# Remodelling a minibinder against a bacterial ribosomal subunit interface protein

Target, bacterial ribosomal subunit interface protein: MDIRIQSLKFDADTKLITFIEKKLAKLPKYYDEIRSIEVNLSLLPDFENKKVQFKIFIPGNDLVVERHSSRFEDAVIDCISVLKDLLVKVKEKKREI

Starting binder: NDESEEERERRRHRLYKELTRAVRQMDREGPDEALLYRIIGAASELHNHGHMSKRDGKAIVALVHAGRYREVLALIREARRRNQ

Predicted starting complex, target first:
């Protein structure tokens, strides 16, 4: 599983990168066929402006989740919560036919 | 809580000073993207440390976008006073 973390027009600190990587390492427990994950970090021109987007690349079923908050870590946690639910649904649909 | 009361007050003072300076600079020099993100950043840090409400942070940024800098400065003073 390949992970790419990008920050638009700023440098994300090492502690944030490590935090994200640790959270992502747990996702294969929910769905074991994830090919790659793209994480996009950006700043909005508004209050609570830390935006996080996850793109999860699965054969035949790419997922995109994004959230924003006053802290990147909080937005990451929110995204992970949604992703867990979405991955369970993808697994359930794969078992149906 | 690991932070002393003195450390908390020093950070509160510094962040309110940084916020005020950025708004005053924008008032003097006109709209600027770097100043906008400095204002957002300082307000966000104040909120994250419990020194500014979410409502006040949102209002400050909205007034900055409207170019109403004197009202922003008044709101910052009111927010600072309300935050114990």

All structures and binding outcomes here were predicted by computation, not measured.

## 1. His47Tyr

Grafting His47Tyr onto the starting binder improved its predicted grip. The histidine, on helix 2, lay against target Phe47; tyrosine kept that contact and also reached target Ser70. The longer aromatic side chain probably covered this loop surface better, and the variant became the baseline.

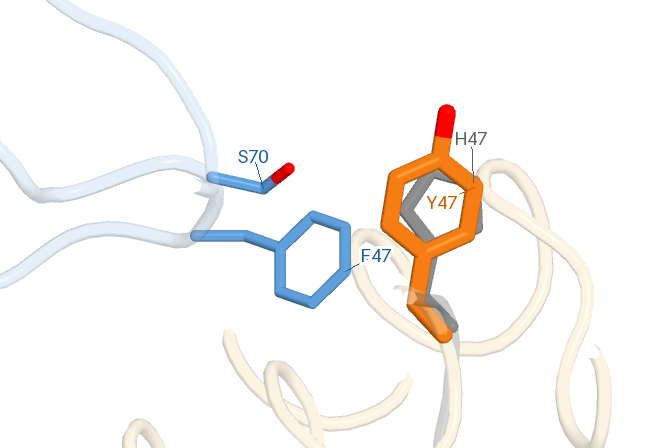
His47Tyr beside target Phe47 and Ser70, with the old side chain gray, the new one orange and target residues blue. Each close-up shows one of several predicted models, with close polar atoms joined by dashes; the text goes by what most predictions agree on, which may be fewer bonds.

## 2. Glu3Asp/Glu5Pro/Ile40Gly

With Glu3Asp/Glu5Pro/Ile40Gly, binding was predicted to be better. Binder positions 3 and 5 made no lasting target contact. On helix 2, Ile40 had rested on target Pro45, Asp46 and Asn49, whereas glycine only grazed that loop. Meanwhile, binder Ser44 gained hydrogen bonds to the target's Glu48 backbone and Asn49, and binder Glu45 formed a salt bridge with target Lys50.

Removing bulk may have let the helix settle closer, although the glycine was not tested alone. All three replacements were kept.

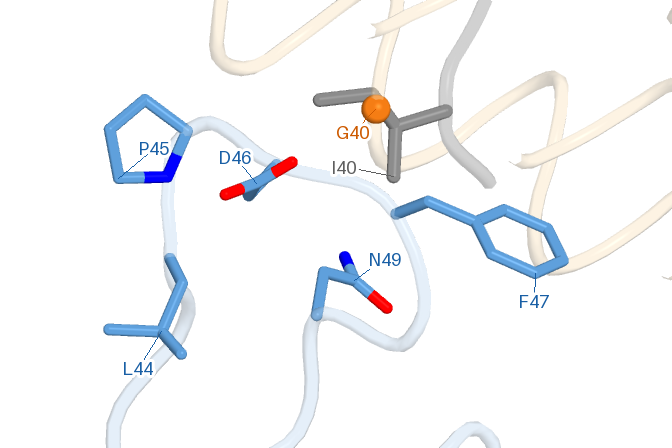
Ile40Gly beside target Leu44, Pro45, Asp46, Phe47 and Asn49.

## 3. Asn1Ser/Gln25Arg

Asn1Ser/Gln25Arg strengthened predicted binding and was carried forward. Neither the binder's N-terminal residue nor position 25 on helix 1 engaged the target, before or after. Binder Leu36 lost its packing against target Pro45, and binder Asn48 its backbone hydrogen bond to target Arg71, so the contacts did not explain the gain.

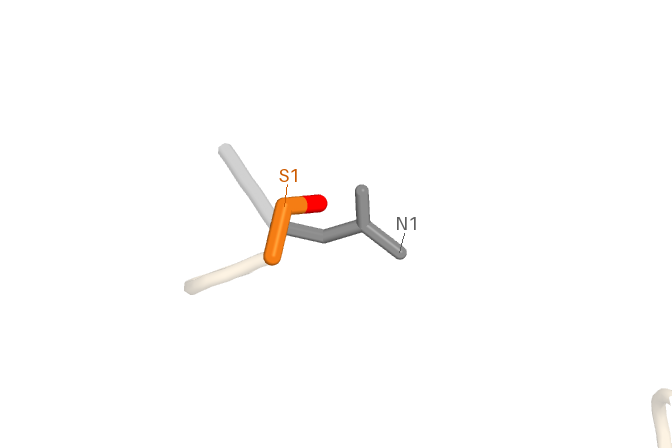
Asn1Ser, with no target residue near enough to draw.

## 4. Gly57Met

Adding Gly57Met to the baseline greatly loosened its modelled grip. This helix 3 glycine had just brushed target Phe47, and methionine left no credible bound arrangement. There was probably no room for a long side chain beside the ring, even a hydrophobic one. Glycine stayed.

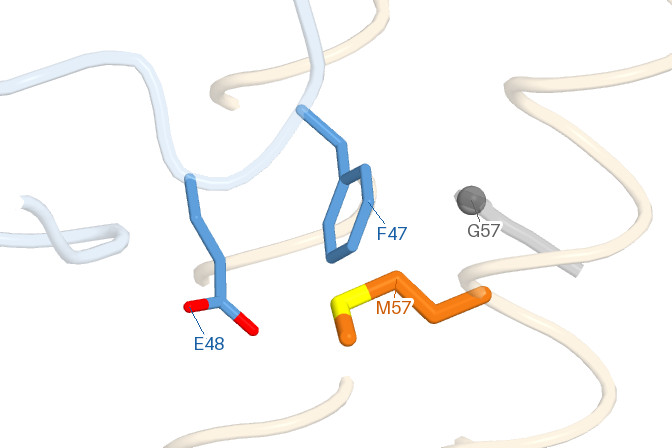
Gly57Met beside target Phe47 and Glu48.

## 5. Ser4Thr

With Ser4Thr, expected binding was comparable. Neither side chain, in the binder's N-terminal loop, held on to the target. The backbone hydrogen bond between binder Asn48 and target Arg71 returned without evident benefit, and the baseline stood.

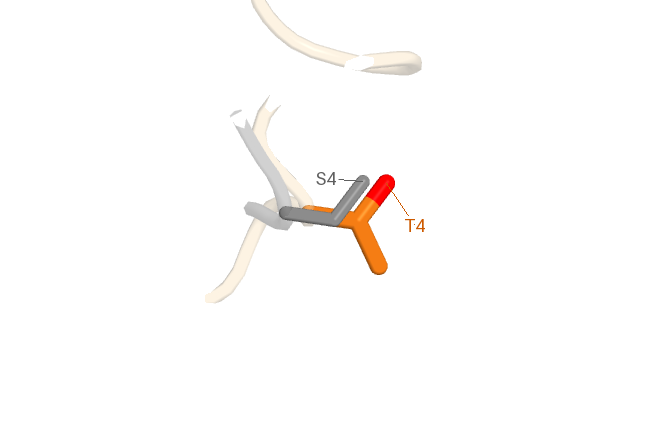
Ser4Thr, with no target residue within drawing range.

## 6. Arg25Gln/Glu71Asp/Asn83His

Arg25Gln/Glu71Asp/Asn83His weakened computed binding and was dropped. These binder sites, on helix 1, helix 4 and the C-terminal loop, stayed clear of the target. Binder His65 lost its hydrogen bond to the target's Pro45 backbone, while binder Asn48 regained its backbone bond to target Arg71. The loss may have mattered more, but could not be traced to one replacement.

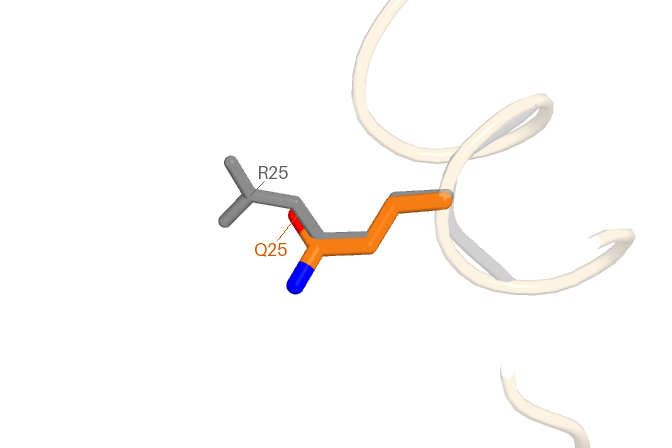
Arg25Gln, with no target residue close enough to show.

## 7. Gly41Asn/Tyr47Met

Grafting Gly41Asn/Tyr47Met onto helix 2 sharply reduced the predicted grip, leaving no reliable complex. Binder Gly41 had skimmed target Asn49, and binder Tyr47 had covered target Phe47 and Ser70. Crowding at the glycine, loss of the flat aromatic face, or both could have been responsible. Neither replacement was kept.

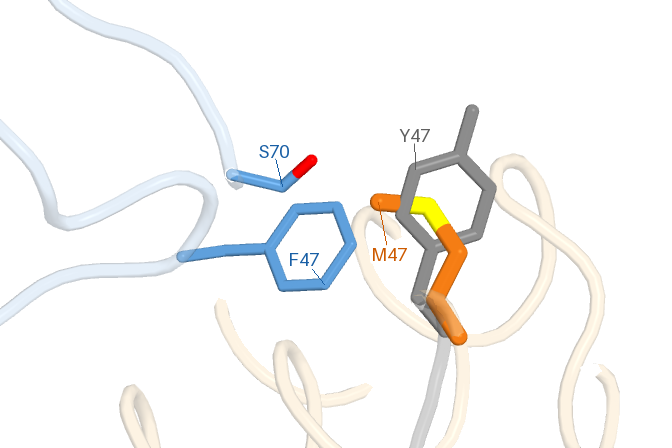
Tyr47Met beside target Phe47 and Ser70.

## 8. Tyr37Val/Gly40Asn/Tyr47Leu

With Tyr37Val/Gly40Asn/Tyr47Leu, binding was expected to be far poorer, and the variant was discarded. Binder Tyr37 had spread across target Leu43, Leu44 and Pro45, a stretch that valine would struggle to span. Helix 2 also lost its ring against target Phe47 and regained bulk at position 40. With no dependable complex, these effects could not be separated.

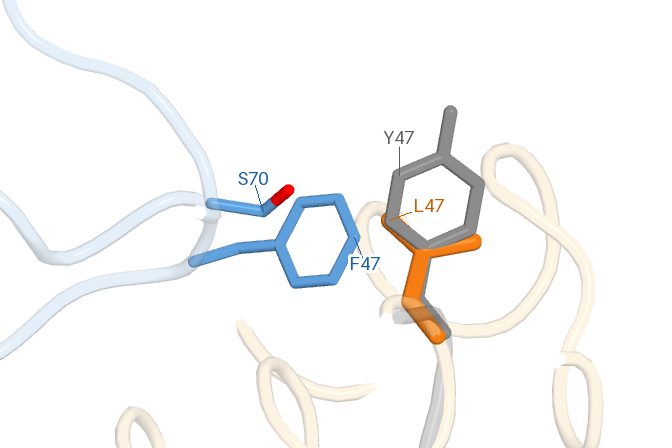
Tyr47Leu beside target Phe47 and Ser70, with the variant superimposed on the baseline's pose.

## 9. Ser4Thr/Met52Ala/Val72Thr/Asn83His

Ser4Thr/Met52Ala/Val72Thr/Asn83His strengthened modelled binding, and this variant became the baseline. Binder position 72 lay on helix 4 and the others in loops, none in steady contact with the target. Binder Asn48 recovered its backbone hydrogen bond to target Arg71, but Ser4Thr alone had done that without a gain, so the improvement remained unexplained.

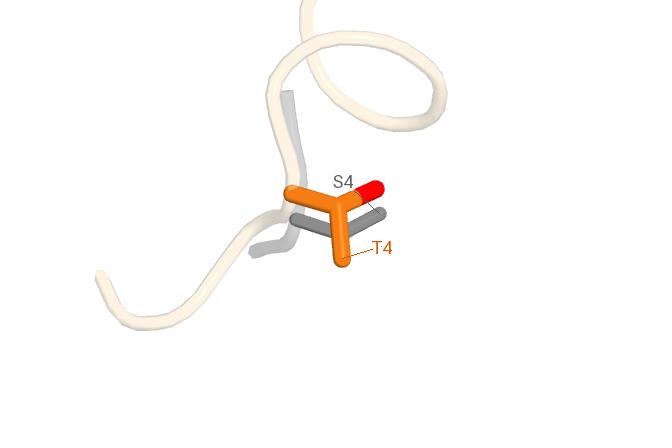
Ser4Thr, with no target residue near enough to appear.

## 10. Gly40Arg/Gly57Ser/Lys58Trp

Putting Gly40Arg/Gly57Ser/Lys58Trp into the baseline severely loosened its predicted hold. Both binder glycines had grazed target Phe47, and Lys58 on helix 3 had leaned against it. Every replacement added bulk around that ring, plausibly shutting it out. No convincing complex formed, and the baseline stood.

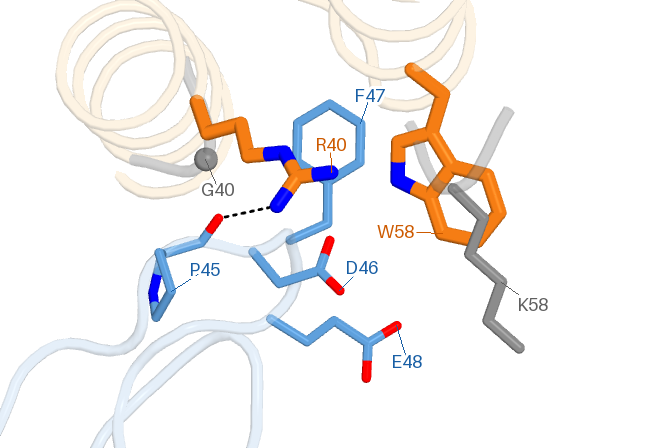
Gly40Arg and Lys58Trp beside target Pro45, Asp46, Phe47 and Glu48.

## 11. Ala43Asn

With Ala43Asn, predicted binding was poorer. This helix 2 position touched target Phe47 both before and after. A small methyl group probably suited the nonpolar ring better than an amide, which is costly to bury without hydrogen-bond partners. Alanine was retained.

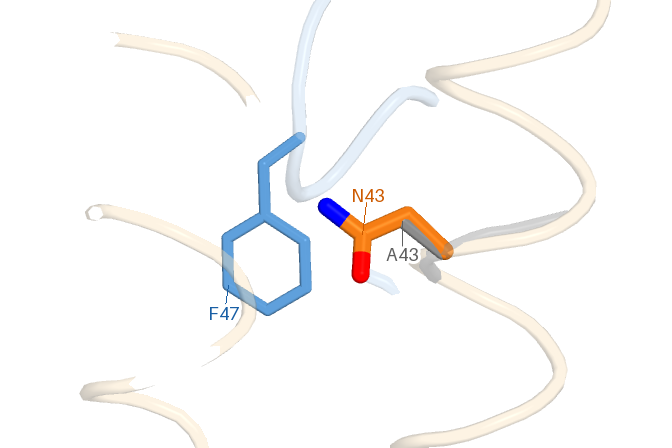
Ala43Asn beside target Phe47.

## 12. Val23Ala/Asp27Leu/Glu71Asp/Arg82Ala

Val23Ala/Asp27Leu/Glu71Asp/Arg82Ala left computed binding about as it was. These sites on binder helices 1 and 4 had no persistent target contacts in either form, consistent with their tolerating changes in size and charge. The set was not adopted.

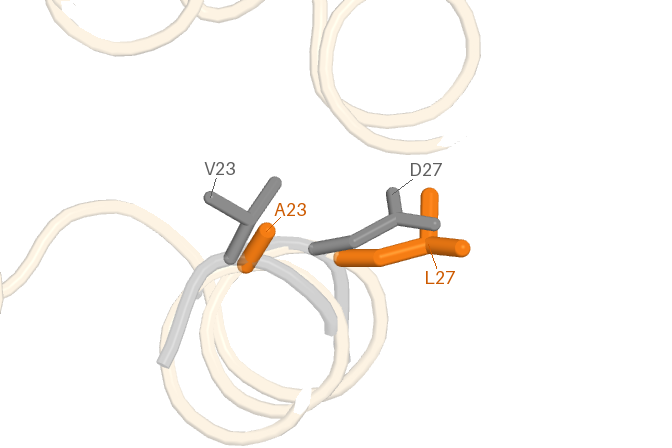
Val23Ala and Asp27Leu, with no target residue within drawing range.

## 13. Ser44Lys/Lys58Ala

Grafting Ser44Lys/Lys58Ala onto the baseline greatly weakened its modelled grip. Binder Ser44 had hydrogen-bonded to the target's Glu48 backbone and Asn49, at a distance probably too short for lysine. Alanine at binder position 58 also removed the long aliphatic stem beside target Phe47. No trustworthy complex emerged, and both were dropped.

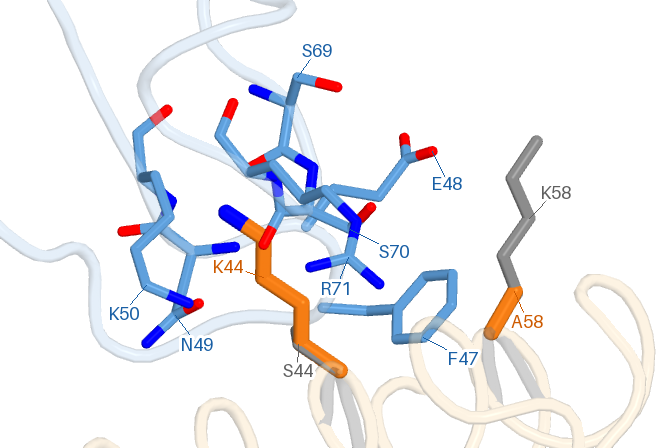
Ser44Lys/Lys58Ala overlaid on the baseline's pose, near target Phe47 to Lys50 and Ser69 to Arg71.

## 14. Asp27Leu/Glu78Arg

With Asp27Leu/Glu78Arg, binding was expected to be similar. Neither position, on binder helices 1 and 4, engaged the target before or after, and the shift toward positive charge apparently mattered little there. The baseline was unchanged.

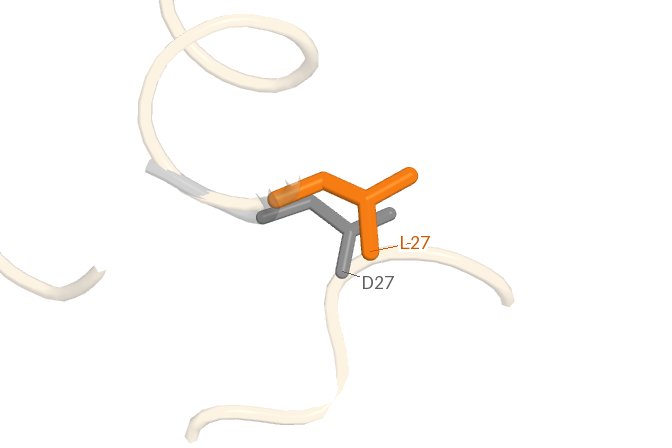
Asp27Leu, with no target residue close enough to draw.

## 15. Gly41Leu/Ser44Gln/Asn48Trp/His65Tyr

Gly41Leu/Ser44Gln/Asn48Trp/His65Tyr drastically weakened predicted binding and was set aside. Binder Ser44, Asn48 and His65 had hydrogen-bonded to the target backbone at Glu48, Ser70 and Pro45, respectively. Larger side chains probably disrupted that geometry, and leucine may have crowded target Asn49, but the binder could not be placed reliably enough to tell.

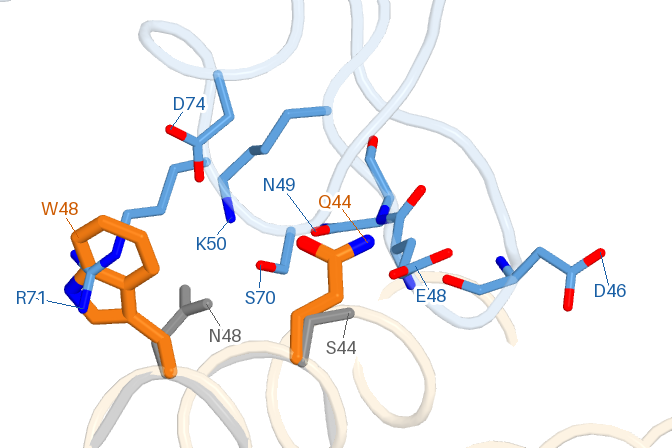
Ser44Gln and Asn48Trp overlaid on the baseline's pose, near target Asp46, Glu48, Asn49, Lys50, Ser70, Arg71 and Asp74.

## 16. Asn48Asp/Lys58Val/His65Ile

Adding Asn48Asp/Lys58Val/His65Ile made the computed grip far looser, with no well-defined complex. Aspartate lacked the amide donor that binder Asn48 could offer target Ser70. On helix 3, valine had less reach toward target Phe47, and an isoleucine side chain could not hydrogen-bond to target Pro45. Any of these might have contributed, and none was kept.

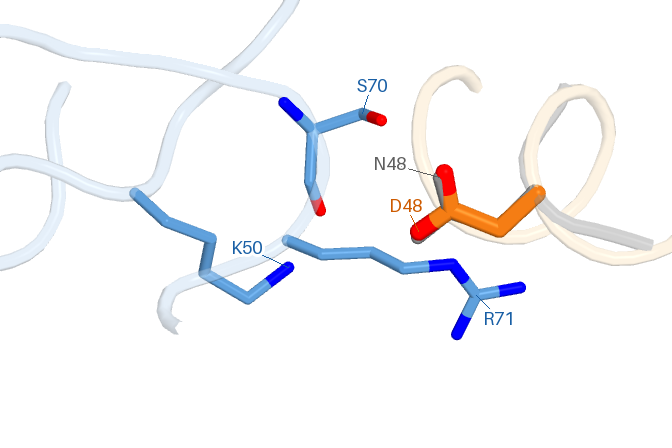
Asn48Asp overlaid on the baseline's pose, near target Lys50, Ser70 and Arg71.

## 17. Leu36Ile/Tyr37Phe/Ser44Gly/Tyr47Trp

With Leu36Ile/Tyr37Phe/Ser44Gly/Tyr47Trp, predicted binding was much poorer, and the baseline stood. Binder Leu36 had brushed target Pro45 and Asp46, next to the patch under binder Tyr37. Their replacements were conservative, but further along helix 2, glycine removed Ser44's hydrogen-bonding hydroxyl and tryptophan enlarged the ring facing target Phe47. The combination gave no credible docking, leaving the cause unresolved.

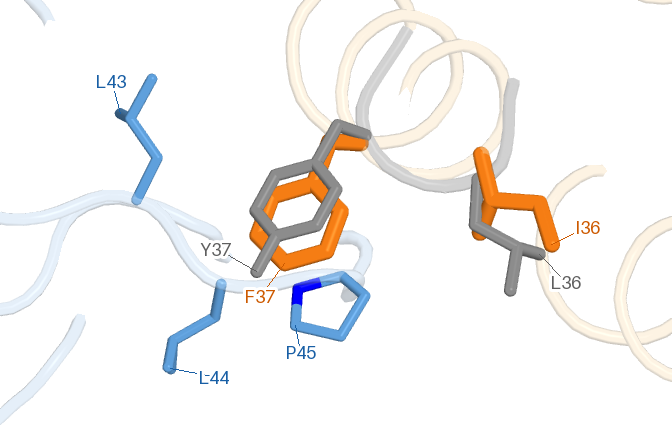
Tyr37Phe and Leu36Ile beside target Leu43, Leu44 and Pro45.

## 18. Asn48Trp

Asn48Trp alone greatly weakened modelled binding and was rejected. On helix 2, asparagine had both nestled against and hydrogen-bonded to target Ser70 and Arg71. Tryptophan kept only the packing against Arg71, and binder Tyr47 also lost touch with target Ser70. The site apparently needed a compact polar group more than extra surface.

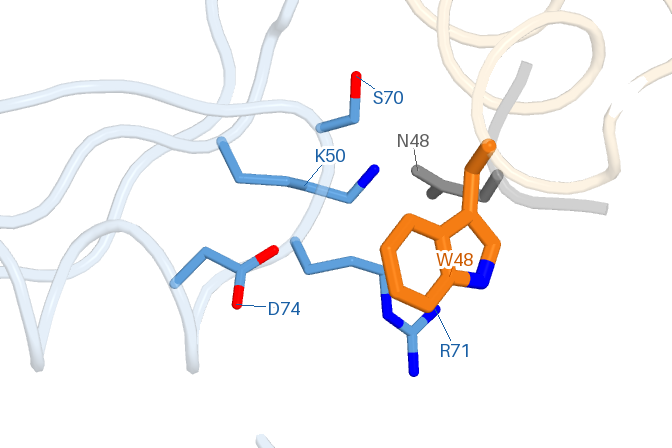
Asn48Trp beside target Lys50, Ser70, Arg71 and Asp74.

## What this target wants from a binder

The best design was variant 9, predicted to bind far better than the start, with a confidently modelled interface. It carried Asn1Ser/Glu3Asp/Ser4Thr/Glu5Pro/Gln25Arg/Ile40Gly/His47Tyr/Met52Ala/Val72Thr/Asn83His.

Its sequence: SDDTPEERERRRHRLYKELTRAVRRMDREGPDEALLYRIGGAASELYNHGHASKRDGKAIVALVHAGRYRETLALIREARRRHQ

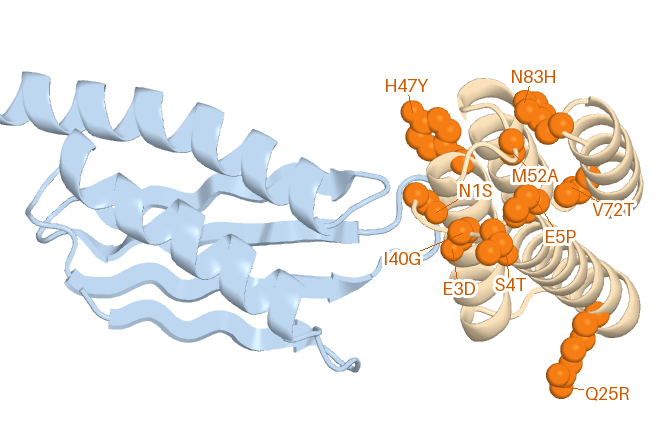
The whole final complex, with the target pale blue, the binder pale orange and side chains that differ from the start as orange spheres.

The predictions favored a close fit around target Phe47, supplied by binder Ala43, Tyr47, Lys54, Lys58 and Val61. Single replacements supported tyrosine at binder position 47, a small nonpolar residue at 43 and glycine at 57. Glycines at 40 and 41 also appeared useful, though they were tested only in combinations, as was the aromatic Tyr37 covering target Leu43 to Pro45.

Around that core, the favored binder used Ser44, Asn48 and His65 to hydrogen-bond to the target's loop backbones, with the clearest evidence for the compact amide of Asn48. Salt bridges joined binder Glu45 to target Lys50 and binder Lys54 to target Glu48.

The predictions argued against filling the space at the interface glycines, putting an amide at binder position 43, or trading short hydrogen-bonding side chains for bulky ones. Positions away from the interface were more forgiving, but sometimes shifted predicted binding in ways the contacts did not explain.